Reading the interface between a nanobody and a winged helix-turn-helix regulator

The starting design is a nanobody modelled with all three CDR loops against a winged helix-turn-helix transcriptional regulator from Gammaproteobacteria, possibly just one domain of that protein. Every structure and binding effect here comes from computation, with nothing measured.

Target: MLSVIAQTLAQNAPVNASVNAPVNVTGLKTPEALLRLLHDNNQLTRQQLADILGKDVRTIARALAKLQQAGKLTRIGSDKTGHWEVHL

Starting nanobody: QVQLQESGGGLVQAGGSLRLSCAASGYSSIIYRMGWYRQAPGKEREFVAAIALVGRTRYADSVKGRFTISRDNAKNTVYLQMNSLKPEDTAVYYCAATSISNLKGLYWGQGTQVTVSS

Folding the sequences together gives this model.
Amino acid sequence: MLSVIAQTLAQNAPVNASVNAPVNVTGLKTPEALLRLLHDNNQLTRQQLADILGKDVRTIARALAKLQQAGKLTRIGSDKTGHWEVHL
Amino acid sequence: QVQLQESGGGLVQAGGSLRLSCAASGYSSIIYRMGWYRQAPGKEREFVAAIALVGRTRYADSVKGRFTISRDNAKNTVYLQMNSLKPEDTAVYYCAATSISNLKGLYWGQGTQVTVSS
Repeated sequence: MLSVIAQTLAQNAPVNASVNAPVNVTGLKTPEALLRLLHDNNQLTRQQLADILGKDVRTIARALAKLQQAGKLTRIGSDKTGHWEVHL
Repeated sequence: QVQLQESGGGLVQAGGSLRLSCAASGYSSIIYRMGWYRQAPGKEREFVAAIALVGRTRYADSVKGRFTISRDNAKNTVYLQMNSLKPEDTAVYYCAATSISNLKGLYWGQGTQVTVSS
């Protein structure tokens, strides 16, 4: 088991001018939380999403599949090296 | 840029309690993990406690049962309740955080001194 703190990494430099208010994705339904997380980092893996939301990876996989089927999300490339494209 | 500001350090007698706070500001994405490290003089910085966005916690064995980490996601603030303090807990306590936008990064606060006298 890898240490959670040893996995902490540098912040990207998002370009928006958002204020300092935190975003509480834990109050969102899973599909909306996934879209918000993938908007912030479109390279998150299914396992990373599961870890972040505290859910089983199969639950995450089903929710992602529903979003793809609804046209809200597209997977570009492989599970390991690809990324997500979030659609409005 | 994430900025972290610790508070709540000070001098306390052994057996006493302190509560540390760390507020994050200046960010534009979700703060994924927040936690605490500590460093005593002449020693390596060591992990104390961490809390994930969904509230899952992790503690160093040396503080388990005595320290409690919590967070307020609406305020992007993490707290460390330190009970049953021992002289061995004397250190500078550093807040640490990572954001969703870059899971490889670690932001550090400036540190707050905790001194436990016998």

Numbering runs sequentially along each chain, without antibody conventions. In CDR1, I30 rests against target V23, V25 and L37 and makes a backbone hydrogen bond to target D40, while Y27, S29 and Y32 meet target P22, D40 and I52, respectively. In CDR2, L53 covers target V25 and T26, and V54 meets the target's own L53. In CDR3, I100 lies against target L37 and I52, with a backbone hydrogen bond to target N41, and L103 reaches target L44. Framework Y37 touches target I5.

Each mutant is built on the incumbent, the best design so far, and compared with it. Edits always name binder residues.

Problem 1. Is G26K/L53F predicted to undermine what the incumbent does well? Solution. Yes, it undermines it. G26 in CDR1 has no lasting contact, whereas binder L53 covers target V25 and T26. A rigid ring may fit there less well than leucine, but the mutant cannot be placed reliably, and either edit could be responsible.

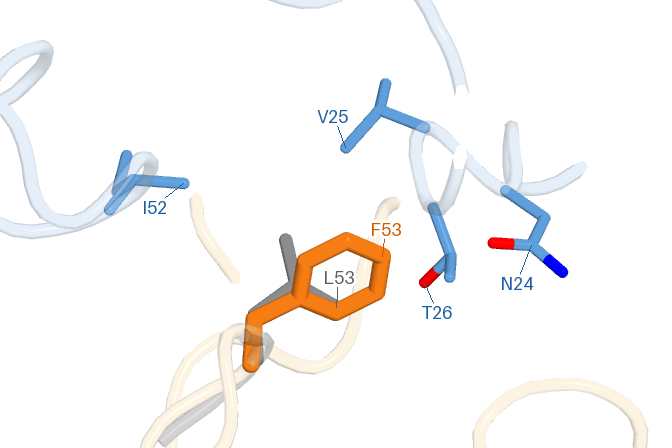
L53F near target N24, V25, T26 and I52, with the old side chain gray, the new one orange and target residues blue. Only one of the repeated predictions is pictured each time, with dashes for its possible hydrogen bonds; the text goes by what most predictions agree on, which may be fewer bonds.

Problem 2. Should we expect I100K to improve or worsen binding? Solution. Worsen it. I100 sits against the hydrophobic target residues L37 and I52. Lysine brings a charge to that greasy patch, which plausibly explains why no dependable pose emerges.

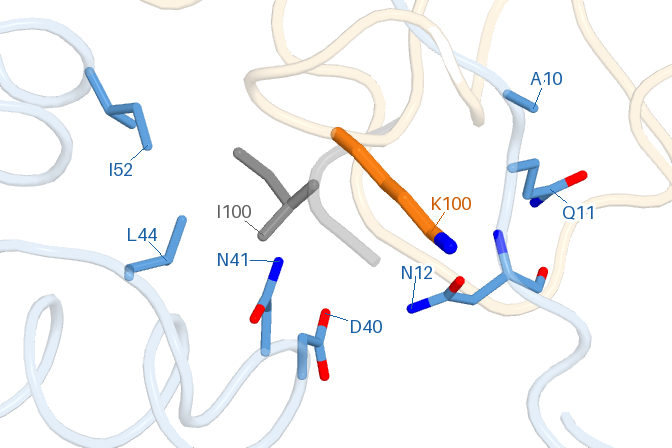
I100K laid onto the earlier pose, near target D40, N41, L44 and I52.

Problem 3. True or false: G26R/Y27F would outperform the incumbent in predicted binding. Solution. False, the two would roughly tie. The pose shifts, R26 grazes target N20, and F27 extends the old contact with target P22 to N20 and A21. Broader contact brings no evident gain, and the incumbent stays.

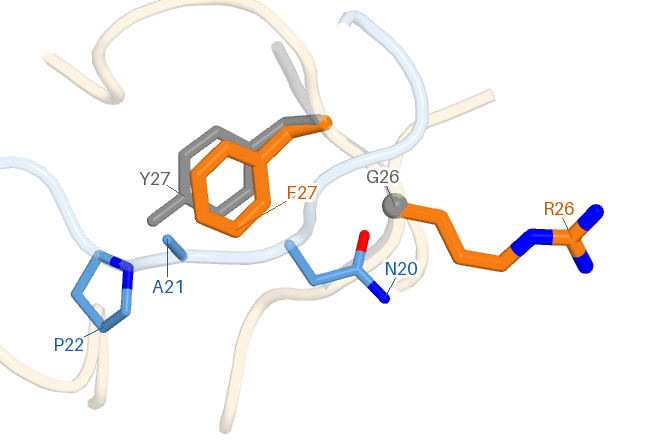
G26R/Y27F near target N20, A21 and P22, with the old binder laid onto the new pose.

Problem 4. Does Y27K/L103W undermine the incumbent's modelled binding? Solution. No, it keeps pace without displacing it. K27 gives up target P22, while the larger W103 reaches target I52 as well as L44. In the shifted pose, binder G26 and S29 form backbone hydrogen bonds with target N20 and V23, and binder I31 takes over P22. Binder L53 loses target V25, however, and I100 loses target I52, so gains and losses may cancel.

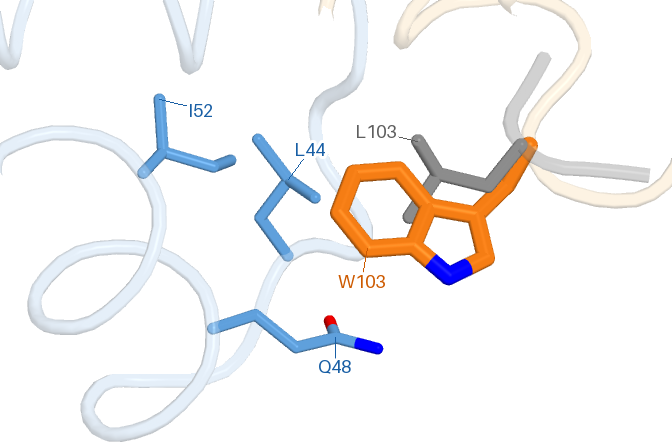
L103W near target L44, Q48 and I52, with the old binder laid onto the new pose.

Problem 5. Can you tell whether I30F/V54M improves or worsens predicted binding? Solution. It worsens it, and the pose becomes uncertain. Both edits keep hydrophobic character but change shape. Phenylalanine may crowd the site I30 fills among target V23, V25 and L37, or methionine may sit poorly against target L53.

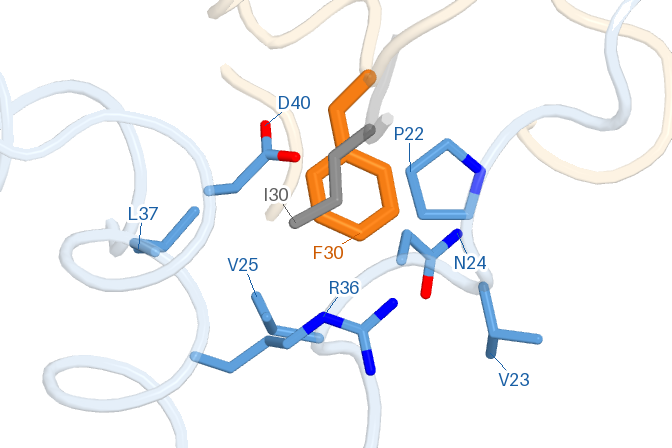
I30F among target V23, V25, R36, L37 and D40.

Problem 6. True or false: V54L/A97R is expected to outbind the incumbent. Solution. False, it would underperform. Leucine enlarges the side chain facing target L53, and arginine adds bulk and charge at a CDR3 position with no regular contact. Without a trustworthy pose, we cannot separate their effects.

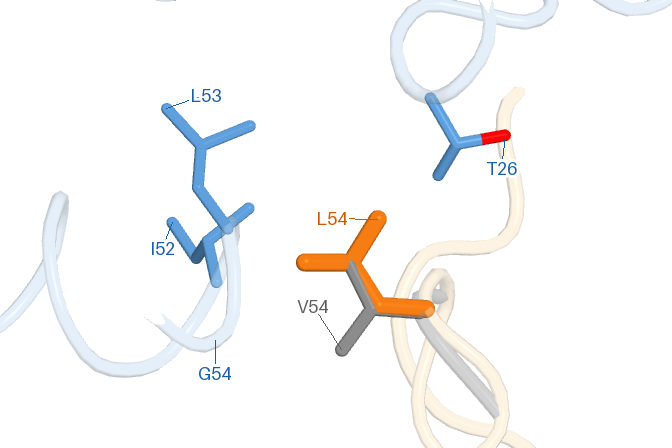
V54L laid onto the earlier pose, near target T26, I52, L53 and G54.

Problem 7. Would L53S/L106T undermine the incumbent's computed binding? Solution. Yes, and the mutant finds no convincing placement. Small, polar serine probably cannot cover target V25 and T26 as leucine does. L106 in CDR3 only brushes target T8 and L9, though its replacement may contribute too.

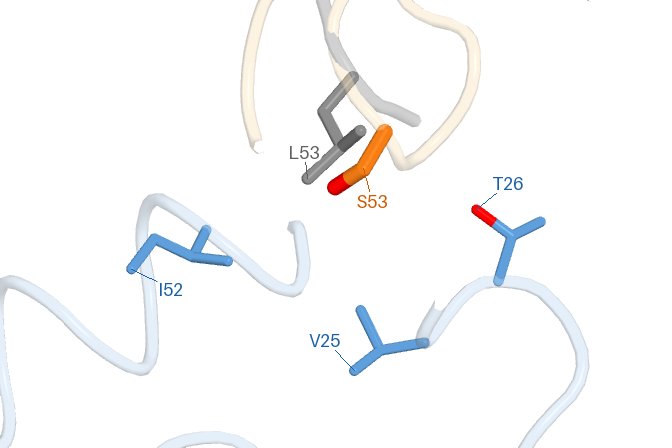
L53S near target V25, T26 and I52.

Problem 8. Does the prediction improve or worsen with I30V/G105P? Solution. It worsens, leaving the pose unresolved. Valine offers one carbon fewer to target V23, V25 and L37. Proline could also constrain CDR3 where flexible G105 skims target T8.

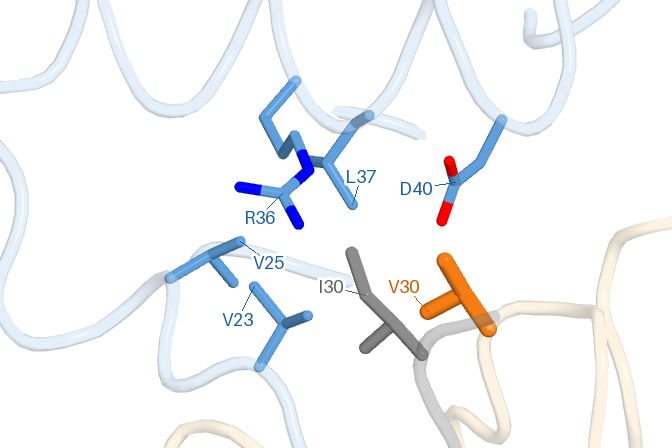
I30V laid onto the earlier pose, among target V23, V25, R36, L37 and D40.

Problem 9. True or false: N102W would beat the incumbent in modelled binding. Solution. False, it would fall short. N102 in CDR3 makes only glancing contact with target Q11. A large aromatic may not fit this polar edge, but no reliable pose is available to show why.

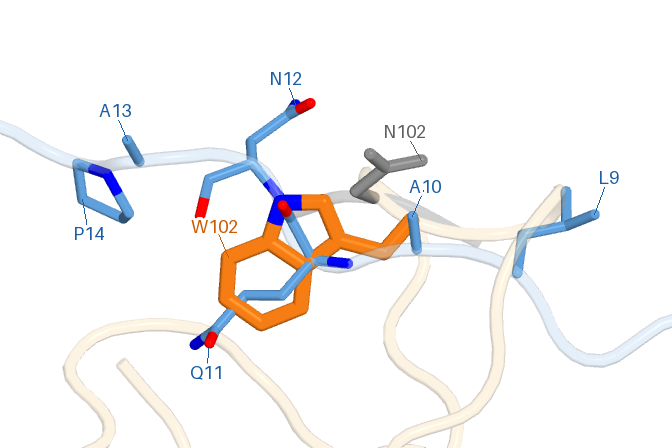
N102W laid onto the earlier pose, beside target L9 through P14.

Problem 10. Is S101L/K104H expected to undermine the incumbent? Solution. Yes, it weakens predicted binding and leaves the placement in doubt. In CDR3, S101 lightly touches target D40 and N41, while K104 has no stable partner. Leucine may be too bulky beside those polar residues, although H104 cannot be cleared.

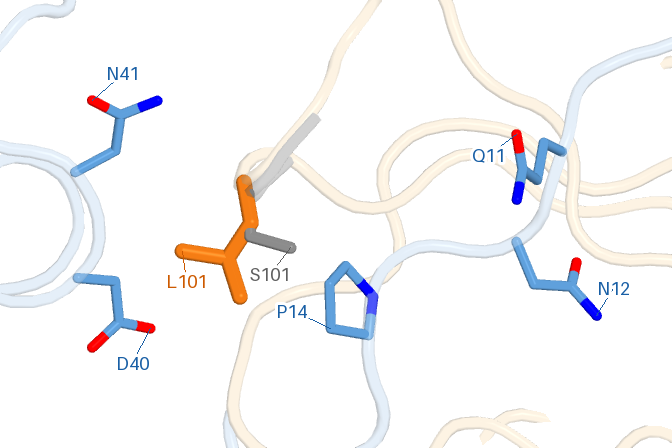
S101L near target Q11, N12, P14, D40 and N41.

Problem 11. Does S29G improve or worsen computed binding? Solution. It improves it, and this mutant becomes the incumbent. Serine presses on target D40, whereas glycine only skims P22, V23 and D40. As the pose shifts, I30 gains target R36 and I100 gains D40, while Y27 leaves target P22. Removing the side chain may let those isoleucines settle more closely.

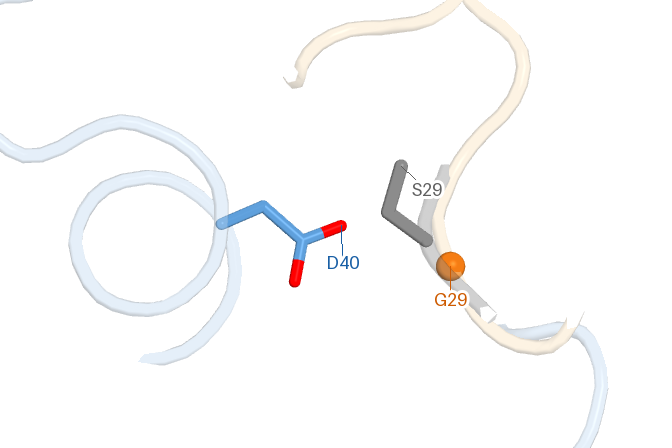
S29G beside target D40, with the old binder laid onto the new pose.

Problem 12. True or false: S99T/S101A is predicted to outperform the incumbent. Solution. True, and both edits carry forward. CDR3 position 99 stays free of sustained contact, and A101 brushes target D40 and N41 just as serine does. The contacts do not explain the gain.

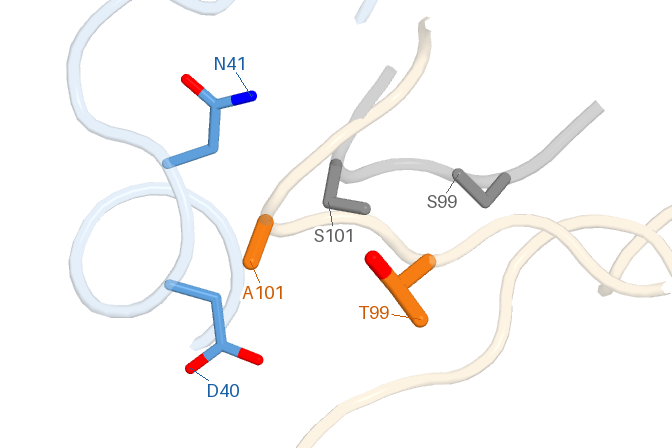
S99T/S101A with target D40 and N41.

Problem 13. Do you expect I30L/L53P to undermine the incumbent's binding? Solution. Yes, the prediction is worse. In a shifted pose, L30 retains target V25, R36, L37 and D40, including the backbone hydrogen bond, but loses V23. P53 loses both target V25 and T26. That larger loss makes proline the likelier cause, though neither edit is tested alone.

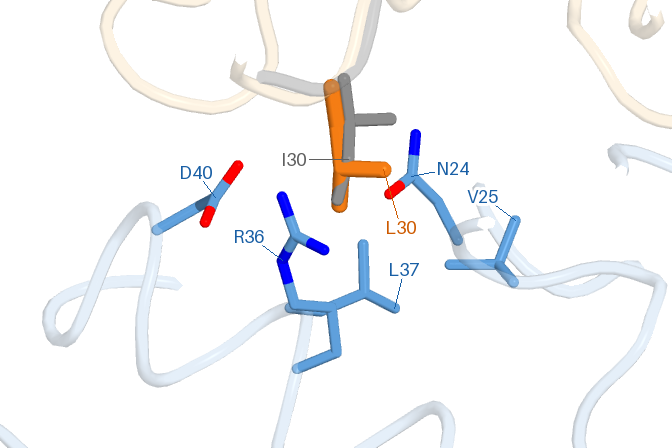
I30L among target V25, R36, L37 and D40, with the old binder laid onto the new pose.

Problem 14. Can you tell whether Y27F/L53Y improves or worsens modelled binding? Solution. It worsens it greatly, with no credible pose. Y27 now only grazes target V19, N20 and A21, and F27 was tolerated in mutant 3. Suspicion therefore falls on the ring replacing leucine against target V25 and T26.

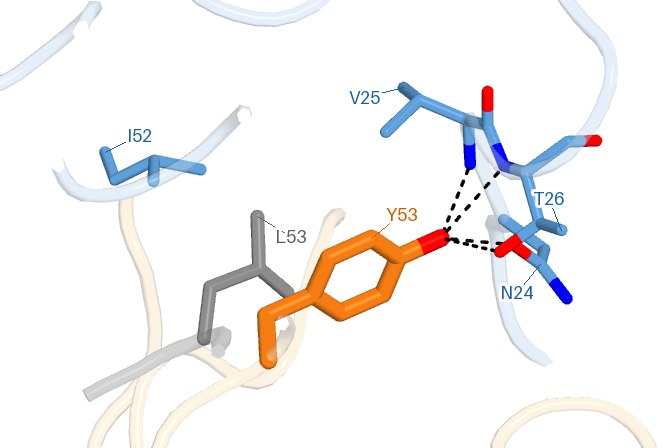
L53Y near target N24, V25, T26 and I52.

Problem 15. True or false: I100Y/Y107F would surpass the incumbent's predicted binding. Solution. False, it would fall far behind, and its placement is unclear. Y107 in CDR3 has no persistent contact, whereas I100 nestles against target L37, D40 and I52. Taken with I100K, this suggests a site suited to a compact aliphatic side chain.

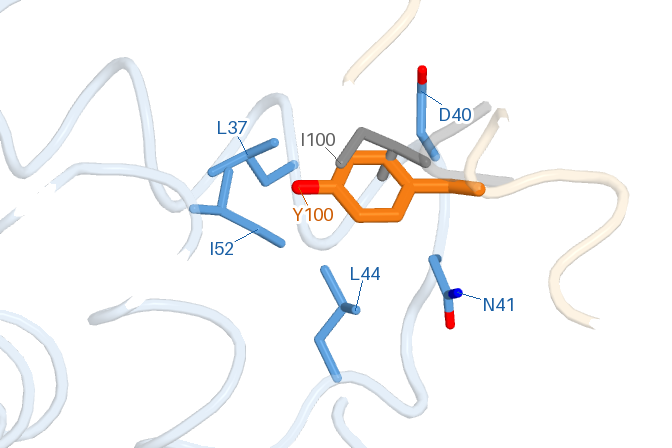
I100Y laid onto the earlier pose, among target L37, D40, N41, L44 and I52.

Problem 16. Is Y32R/L53T predicted to undermine the incumbent? Solution. Yes, severely, and no firm pose remains. Arginine replaces the ring against target I52 with a charged chain, and threonine shortens the side chain covering target V25 and T26. Both plausibly cost hydrophobic packing.

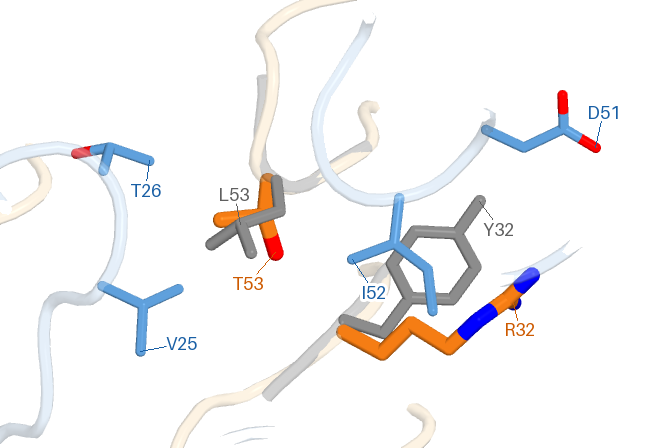
Y32R/L53T laid onto the earlier pose, near target V25, T26, D51 and I52.

Problem 17. Should G26Y/L106K improve or worsen expected binding? Solution. Improve it, giving a new incumbent. G26 grazes target N20 and L106 has no regular partner by now, and neither replacement holds a contact. Elsewhere, framework N73 gains a hydrogen bond to target T26, while I30 loses target V23. The benefit appears indirect and cannot be assigned to either edit.

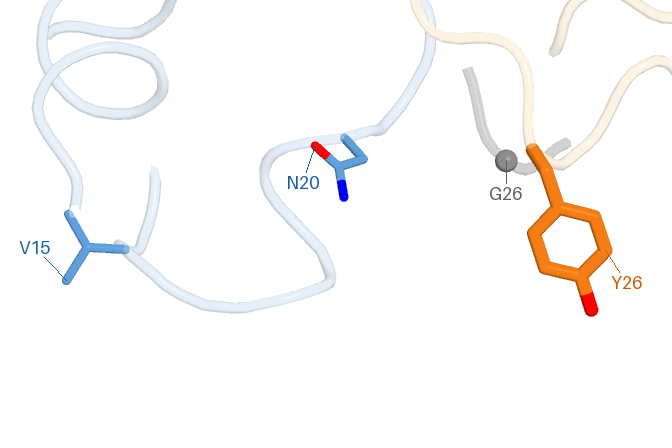
G26Y with target V15 and N20.

Problem 18. True or false: A52D/A101S would outperform the incumbent in computed binding. Solution. True, and both edits are kept. Like the alanine it replaces, D52 in CDR2 makes no lasting contact, and the restored S101 still brushes target D40 and N41. Binder R56 gains a hydrogen bond to the backbone of target D51, while L103 leaves target L44. Aspartate might help orient R56, but that is conjecture.

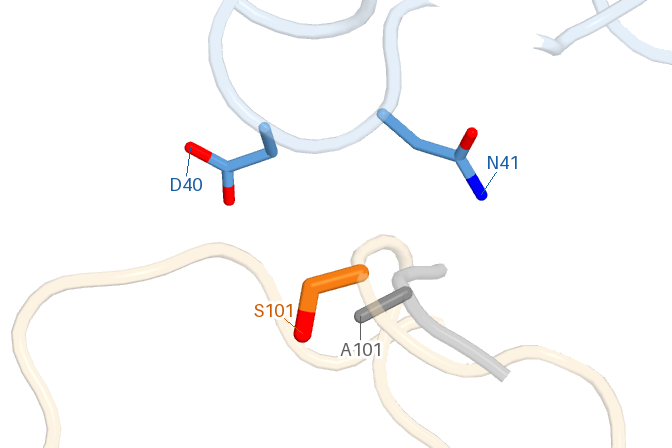
A101S beside target D40 and N41.

Mutant 18 is the best design overall, with a confidently modelled interface and predicted binding far better than at the start. It carries G26Y/S29G/A52D/S99T/L106K.

Final nanobody: QVQLQESGGGLVQAGGSLRLSCAASYYSGIIYRMGWYRQAPGKEREFVAAIDLVGRTRYADSVKGRFTISRDNAKNTVYLQMNSLKPEDTAVYYCAATTISNLKGKYWGQGTQVTVSS

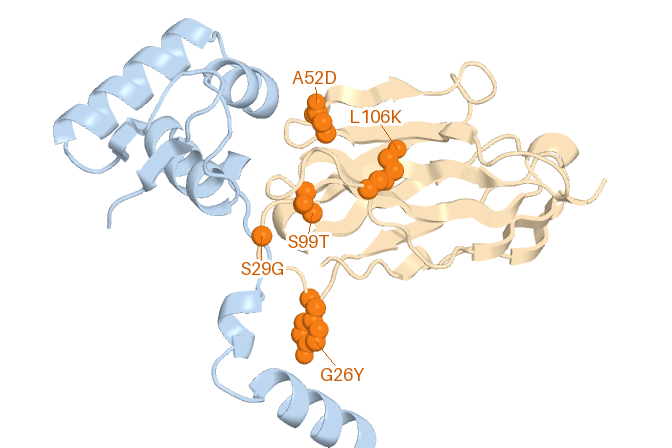
The final complex, with the target pale blue, the binder pale orange and side chains that differ from the start as orange spheres.

What does this target want? The predictions favor compact hydrophobic side chains against its helices: I30 on target V25, R36, L37 and D40, and I100 on target L37, D40 and I52, with backbone hydrogen bonds to D40 and N41, respectively. They favor keeping binder L53 over target V25 and T26, aromatic Y32 on target I52, and V54 on target L53. Every mutant altering these five positions fares worse, although only I100K does so as a single edit.

Around that core, the predictions favor glycine at binder position 29 and a small residue at 101. Polar binder residues complete the final rim: S28 meets target N20 and makes a backbone hydrogen bond to R36, R56 bonds to the target D51 backbone, and N73 and N76 rest on target N24 and P22. The results argue against charge at binder position 100, tryptophan at 102, and rings or shortened side chains at the core's aliphatic positions. The predicted gains all come from edits around that core that leave its side chains in place.